Designing an antibody Fv against bacterial NrdH-redoxin

The binder covers a surface of NrdH-redoxin made up of a helix, the loop that follows it and a nearby strand, with both hydrophobic side chains and exposed backbone on offer. All structures and outcomes here are computed predictions, untested by experiment.

Target: MADTRLVIYSTPTCPYCKRAKEYLFRKGIPYAEHNVAADRDAAREMVKKSGQLSVPVITIDDKVIVGFNQTQLDRLLSTPRRALEPGAPSSGPGNNNRGLI

Starting binder: VH: QVQLVQSGAEVKKPGASVKLSCKASGYTFTDHHIHWVRQAPGQSLEWLGWILPSDGNTQYSQKFQDRVTITRDTSARTSYMELSSLRSGDTAVYFCARPGDHMYSQPLQYWGKGTLVTVSS VL: DIQMTQSPDSLAVSLGERATINCKSSQSVYNYLALKYLLAWYQQKPGQPPKVLIYWASTRLSGVPDRFSASGSGTDFTLTISSLQAADVAVYYCHQSAFFPPTFGQGTKVEIK

Co-folded model of the target and the binder:
């Protein structure tokens, strides 16, 4: 693949980041990782996209997910990029995220 | 010089919706998140959600996610907050606020004057 | 969600005396990117929006009088007004932005005794 769909902004010592990466590994989902403790440009990018300093921040294409929310990740990774089918259960927020700053 | 100018007071009946506006000036509108925070009479501040105007991405408080919608119009440099299915407990002053310029400080430094929404039968 | 618990709920202090407000978070609000506690103090007077006094647990915002100071670490934080003035009658809130969602304390009302 030319580029991965999923980017994780993390630090080495973050427990939720470890859990997020373990989840992605179990699911076989490829991802790019930015260590925001060591990479100042990645930290700036994370804050611009998410409005916060806390890790993890996960992006899937244009959508920004704050924190590790396995239910939200399951839905986003199982659903085609198209809008949800009519009558789909409310799965929570996060389908409007974009990182254009 | 940063200013957030909010729309005027609203009186609504239970079950109605309200849409409030927050017009920003004195900075590049698309560069900073806008937060919405409310305060019921005599109560603490309650965070509702935020929006990034450049891409329209939002995050909502879990308590309000079923009833609140935050939007923006970039050409008008305005954010909107709509709250549906109003009830008497939604009577409050609704603020919009913006973080300070310092990327790592994160306090809500700039506030609108607030909009009183009264929900009564 | 991170709970922010202030004490006391209200405080009456004589003019010129010290006022002390405590805030306890349900977990540490330290941020390893900023290397700071993402803990702020706000002042709110009747009919006005909140005003930031302190951020990073102890850093005074420009323009805030130096009678306001703050300290703390871990989960325990303190705002101090070294010599209370009439203009300091307000409700004070602590606020954390280290974890989503950002949360406020319940407030502490400061009055003149």
């Amino acid at each position: 693949m030319a580029d991965t769909r999923l980017v994780i902004y993390s630090t080495p010592t973050c427990p939720y980041c470890k859990r997020a990466k373990e989840y992605l590994f179990r699911k076989g989902i490829p991802y790019a990782e930015h260590n925001v403790a060591a990479d100042r440009d990645a930290a700036r990018e994370m804050v611009k996209k998410s409005g916060q300093l806390s890790v993890p921040v996960i992006t899937i294409d244009d959508k920004v997910i704050v924190g590790f929310n396995q239910t939200q990740l399951d839905r986003l990774l199982s659903t085609p990029r198209r809008a949800l089918e009519p009558g789909a259960p409310s799965s929570g927020p996060g389908n409007n995220n974009r990182g254009l700053i | 010089q940063v200013q957030l100018v909010q729309s005027g007071a609203e009186v609504k009946k239970p079950g109605a919706s309200v849409k409030l506006s927050c017009k920003a000036s004195g900075y590049t509108f698309t560069d900073h998140h806008i937060h919405w925070v409310r305060q019921a009479p005599g109560q603490s501040l309650e965070w509702l959600g935020w929006i990034l105007p450049s891409d329209g991405n939002t995050q909502y408080s879990q308590k309000f996610q079923d009833r609140v919608t935050i939007t923006r119009d970039t050409s008008a440099r305005t954010s909107y907050m709509e709250l549906s299915s109003l009830r008497s407990g939604d009577t409050a002053v609704y603020f919009c606020a913006r973080p300070g310029d310092h990327m790592y400080s994160q306090p809500l430094q700039y506030w609108g004057k607030g909009t009183l929404v009264t929900v009564s039968s | 969600d991170i709970q922010m618990t202030q004490s006391p709920d209200s405080l009456a202090v004589s003019l010129g005396e010290r006022a002390t407000i405590n805030c306890k978070s349900s977990q540490s609000v330290y941020n390893y990117l900023a290397l700071k506690y993402l803990l702020a103090w706000y002042q709110q007077k009747p009919g006005q929006p909140p005003k930031v006094l302190i951020y990073w647990a102890s850093t005074r915002l420009s323009g805030v009088p130096d009678r306001f100071s703050a300290s703390g670490s871990g989960t325990d934080f303190t705002l101090t007004i070294s010599s209370l003035q009439a203009a300091d009658v307000a409700v004070y809130y602590c606020h954390q932005s280290a974890f989503f969602p950002p949360t406020f304390g319940q407030g502490t009302k400061v009055e003149i005794k």

Numbering is sequential along each chain, not by an antibody scheme. Each design is built on and compared with the reference, the best binder so far.

Q: Suppose heavy N57->Y were present. Would the binder be poorer?

A: Yes, it is predicted to be poorer. Heavy N57, in CDR-H2, grazes target D62 and V64. The tyrosine variant cannot be placed reliably, so crowding by the ring is only a guess.

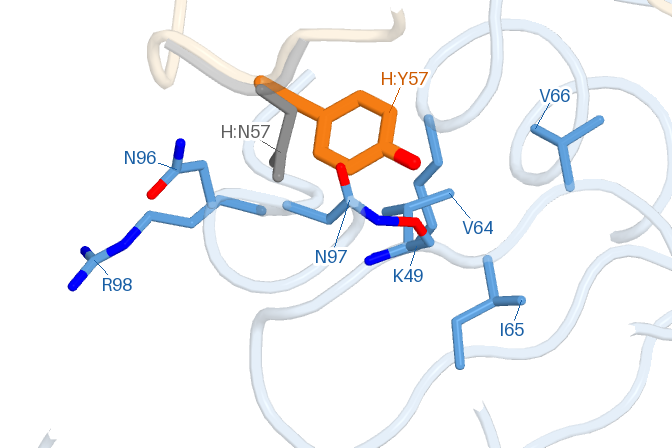
Heavy N57->Y overlaid on the reference pose near target V64 and V66, with the old side chain gray, the new orange and the target blue. In every panel, a dashed line is a polar contact in that particular model; the text follows the consensus of the predictions, so the two can differ.

Q: Rank heavy H33->N plus heavy L52->Q against the reference: which binds more strongly?

A: The reference, by prediction. Heavy H33 in CDR-H1 rests on target S50 and G51, while heavy L52 in CDR-H2 brushes target K48 and K49. The variant has no dependable pose, and neither mutation can be singled out.

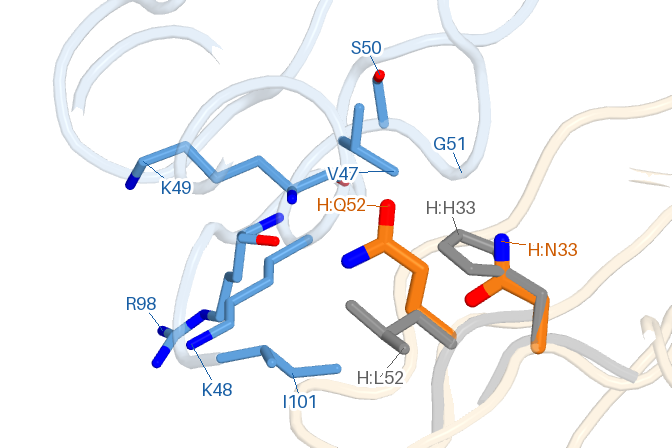
Heavy H33->N and L52->Q overlaid on the reference pose near target K48, K49, S50 and G51.

Q: Does the design with heavy D31->T and H33->Y bind more tightly or more loosely?

A: Neither; predicted binding is about equal, so the reference stays. In a different pose, heavy Y33 hydrogen-bonds to the target S50 backbone and lies against target Q52, replacing the histidine's packing. Heavy position 31, previously without a steady partner, skims target R98 and G99.

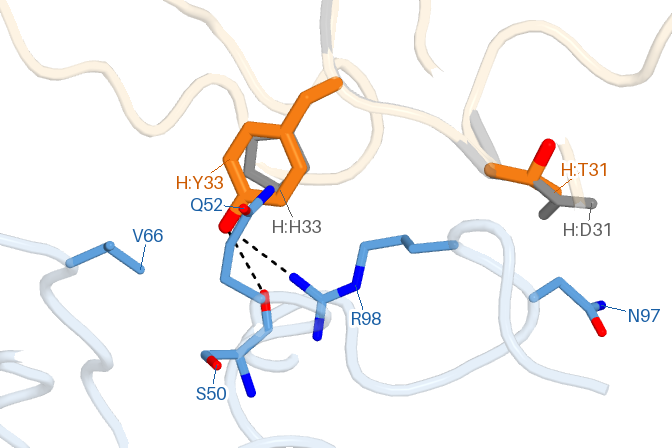
Heavy D31->T and H33->Y near target S50, Q52 and R98, with the reference overlaid on the new pose.

Q: What's the binding outcome of heavy S54->P with heavy Y104->L?

A: A predicted reduction. Heavy S54 in CDR-H2 has no steady contact, whereas heavy Y104 in CDR-H3 leans on target L53. Losing the ring or stiffening CDR-H2 could be responsible, but the variant's placement is too uncertain to tell.

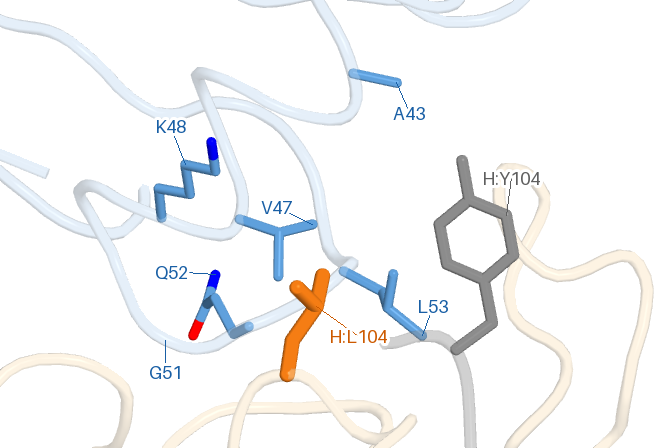
Heavy Y104->L overlaid on the reference pose near target V47 and L53.

Q: Suppose light N31->F were present. Would binding suffer?

A: Yes, it is expected to weaken. Light N31 in CDR-L1 touches target L53 and hydrogen-bonds to its backbone. A phenylalanine side chain cannot make that bond, which may be why no convincing pose emerges.

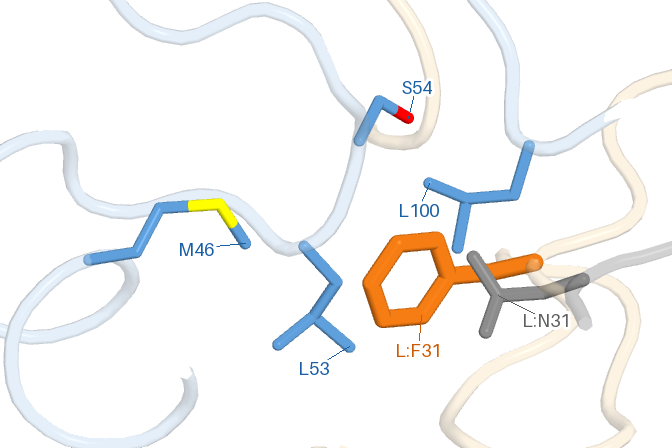
Light N31->F near target M46, L53 and S54.

Q: Rank light V29->L plus Y32->F against the reference: which is stronger?

A: The variant is predicted to be far stronger and becomes the reference. Neither CDR-L1 position had a steady contact. Light L29 still has none, but light F32 meets target I101, and in the shifted pose heavy Y104 reaches target V47. Dropping the hydroxyl plausibly suits a hydrophobic partner, though the leucine may contribute indirectly.

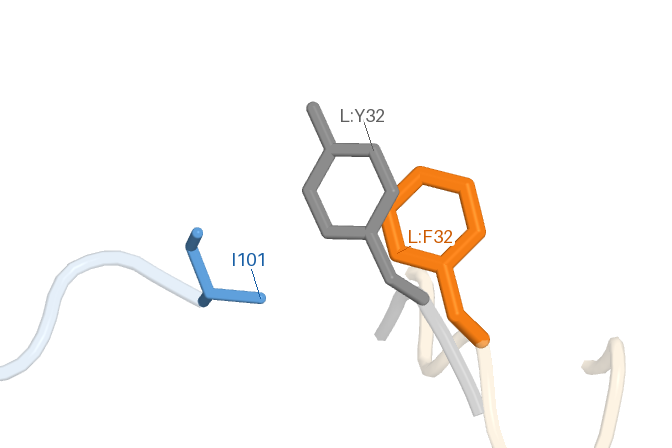
Light Y32->F beside target I101.

Q: Does the heavy L52->N design bind more tightly or more loosely?

A: More tightly in the model, and it becomes the reference. Leucine lay against target K49; asparagine hydrogen-bonds to the backbone of target K48 and K49. Heavy H33 also gains a bond to the target G51 backbone, although some packing elsewhere is lost. A small amide seems to suit this helix end.

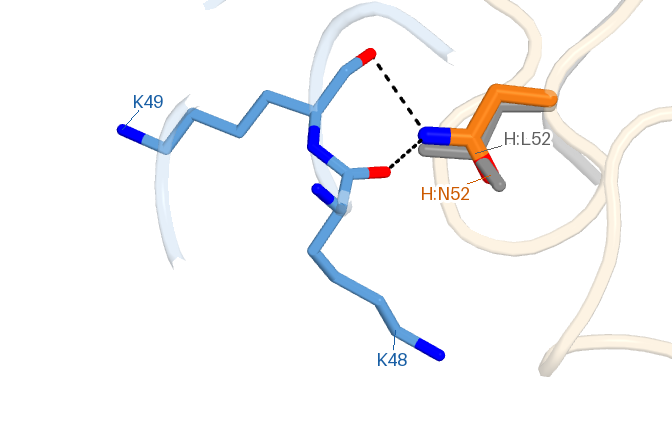
Heavy L52->N beside target K48 and K49.

Q: What's the binding outcome of light L38->M with light F100->A?

A: A computed reduction. Light position 38 in CDR-L1 keeps its contact with target L53, but in CDR-L3 alanine only grazes target Q52 and V66, where phenylalanine covered the valine. The pose shifts and heavy Q59 loses its bond to target V64. Lost hydrophobic cover is a likely cause, though not an isolated one.

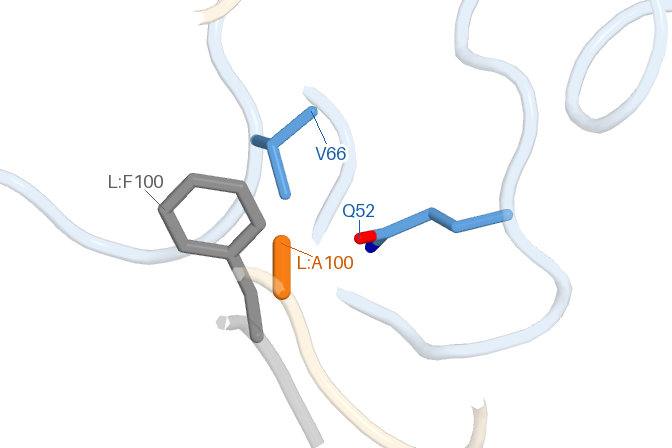
Light F100->A near target Q52 and V66.

Q: Suppose heavy Y104->T were present. Would this be a poorer binder?

A: Yes, according to the prediction. Threonine still touches target L53, but the pose moves, trading heavy-chain bonds to the target K48 and G51 backbone for packing elsewhere. The large ring may help seat the binder.

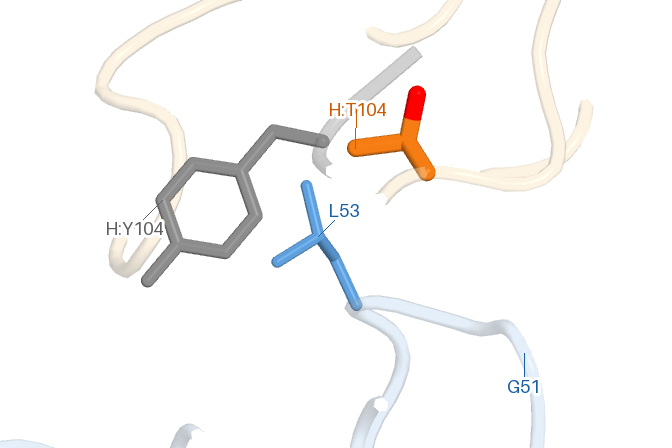
Heavy Y104->T near target G51 and L53, with the reference overlaid on the new pose.

Q: Rank heavy Y104->V against the reference: which binds more strongly?

A: The reference is predicted to. Valine adds target V47, G51 and Q52 to the L53 contact, yet the pose shifts, bonds to the target G51 and V64 backbone disappear, and heavy M103 leaves target R44. Touching more residues apparently does not make up for the ring.

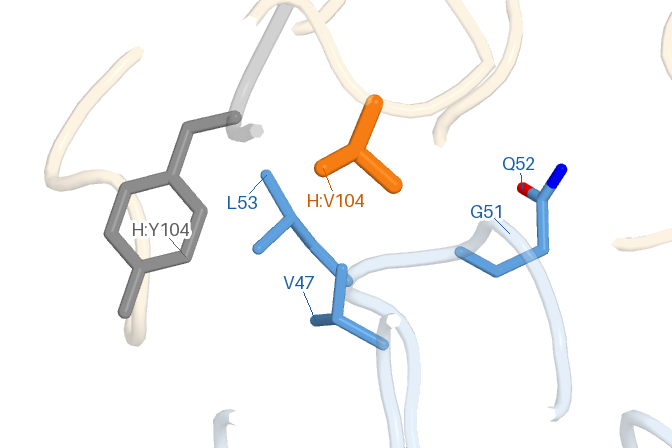
Heavy Y104->V near target V47, G51, Q52 and L53, with the reference overlaid on the new pose.

Q: Would heavy Q59->R tighten or loosen binding?

A: It is predicted to loosen it greatly. This CDR-H2 position keeps touching target V66 but loses its bond to the target V64 backbone. Heavy N57 also lets go of that valine, and light N31 loses its bond to target L53. A long, charged side chain may fit poorly along this strand.

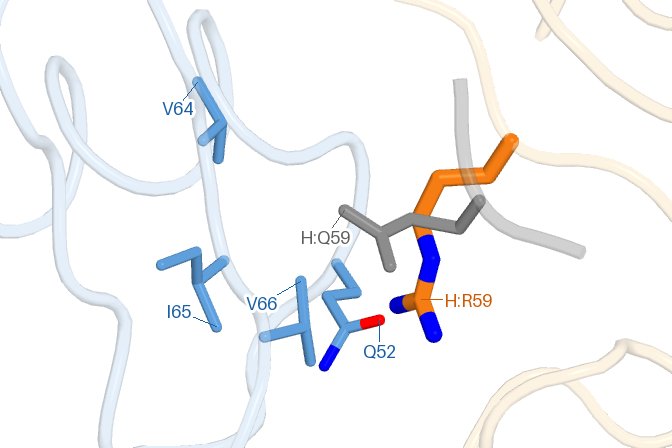
Heavy Q59->R near target V64, I65 and V66.

Q: What's the binding outcome of heavy N57->D with light F99->L?

A: A large predicted reduction. Heavy N57 bonds to the backbone of target D62 and V64; aspartate instead forms a salt bridge with target K63. Light position 99 in CDR-L3 skims target S54 either way. Aspartate lacks the amide's hydrogen-bond donor, a plausible cause, though the light mutation may share the blame.

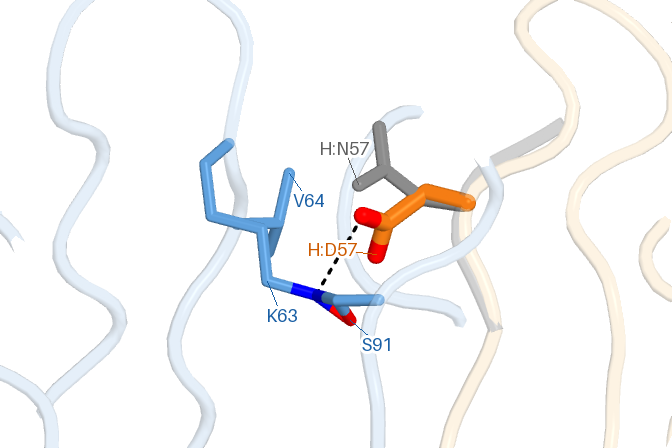
Heavy N57->D near target K63 and V64, with the reference overlaid on the new pose.

Q: Suppose heavy Q59->E and light S97->M were present. Would the binder be poorer?

A: Yes, far poorer as modelled. Heavy position 59 still rests on target V66, and its backbone bond moves there from target V64. Light position 97 in CDR-L3 brushes target S54 before and after. These contacts do not explain so large a drop; the added charge or methionine's bulk might.

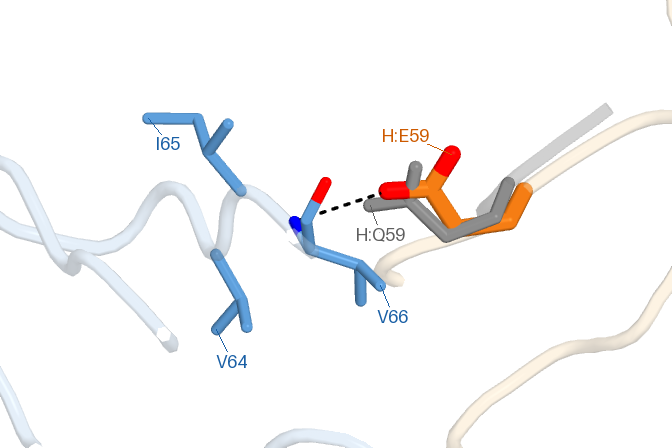
Heavy Q59->E near target V64, I65 and V66.

Q: Rank light N31->G plus L33->I against the reference: which is stronger?

A: The reference, by a wide predicted margin. Glycine gives up the bond to the target L53 backbone and may loosen CDR-L1. As the pose shifts, light I33 retains target V36 and L53 but swaps target A43 for M46. The missing amide is a reasonable suspect, given the earlier light N31->F result.

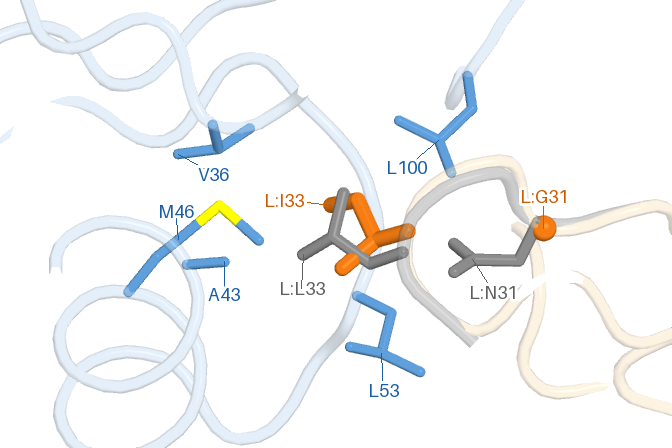
Light N31->G and L33->I near target V36, M46 and L53, with the reference overlaid on the new pose.

Q: Does the design with heavy N52->Y and Q59->W bind more tightly or more loosely?

A: Far more loosely, by prediction, and with no trustworthy pose. Bulky rings replace amides that bond to the backbone of target K48, K49 and V64. Either ring could disrupt that close polar fit.

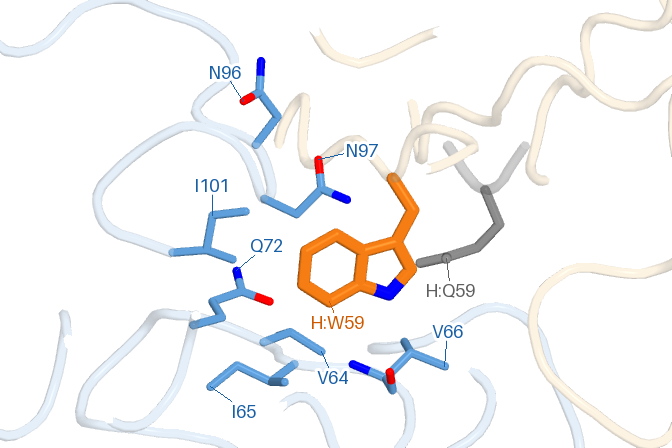
Heavy Q59->W near target V64, I65 and V66.

Q: What's the binding outcome of heavy P99->L with heavy H102->N?

A: A predicted improvement, which is carried forward. Neither CDR-H3 position had a steady contact; heavy L99 now grazes target G51, while heavy N102 stays free. Heavy W50 meets target Q52, heavy N57 meets target K63, and the bond from heavy Q59 moves to the target V66 backbone. Bonds to target K48 and G51 are lost. The benefit may be indirect, through a reshaped loop.

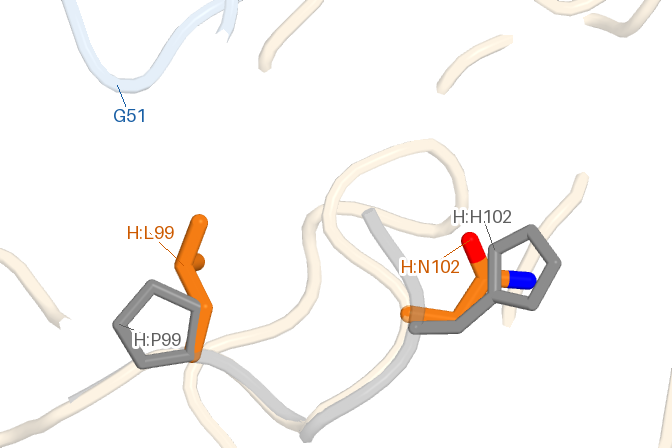
Heavy P99->L and H102->N with target G51, the reference overlaid on the new pose.

The best design combines light V29->L and Y32->F with heavy L52->N, P99->L and H102->N. It is predicted to bind far better than the starting binder, with moderate confidence in its modelled interface.

Final binder: VH: QVQLVQSGAEVKKPGASVKLSCKASGYTFTDHHIHWVRQAPGQSLEWLGWINPSDGNTQYSQKFQDRVTITRDTSARTSYMELSSLRSGDTAVYFCARLGDNMYSQPLQYWGKGTLVTVSS VL: DIQMTQSPDSLAVSLGERATINCKSSQSLYNFLALKYLLAWYQQKPGQPPKVLIYWASTRLSGVPDRFSASGSGTDFTLTISSLQAADVAVYYCHQSAFFPPTFGQGTKVEIK

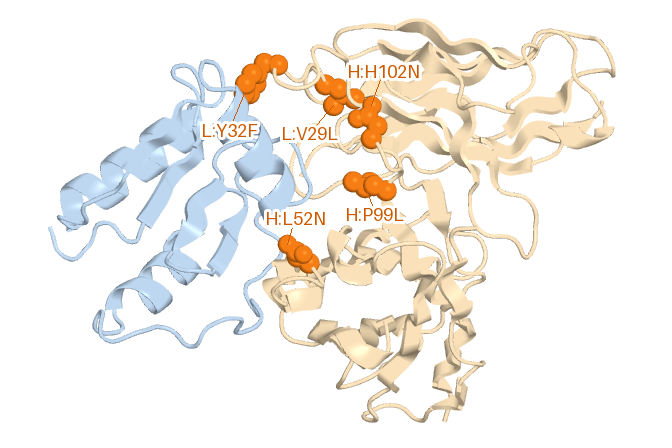
The final complex, with the target pale blue, the binder pale orange and side chains that differ from the start as orange spheres.

The predictions favor neutral amides facing the target's backbone: heavy N52 at target K49, heavy N57 and Q59 along target D62 to V66, and light N31 at target L53. They also favor hydrophobic cover, with heavy Y104 and light L33 and L38 around target L53, light F100 on target V66 and light F32 on target I101, although several of these preferences rest on paired mutations. They argue against charges at heavy 57 and 59, bulky rings in place of those amides, and smaller side chains at heavy 104 or, less certainly, light 31 and 100.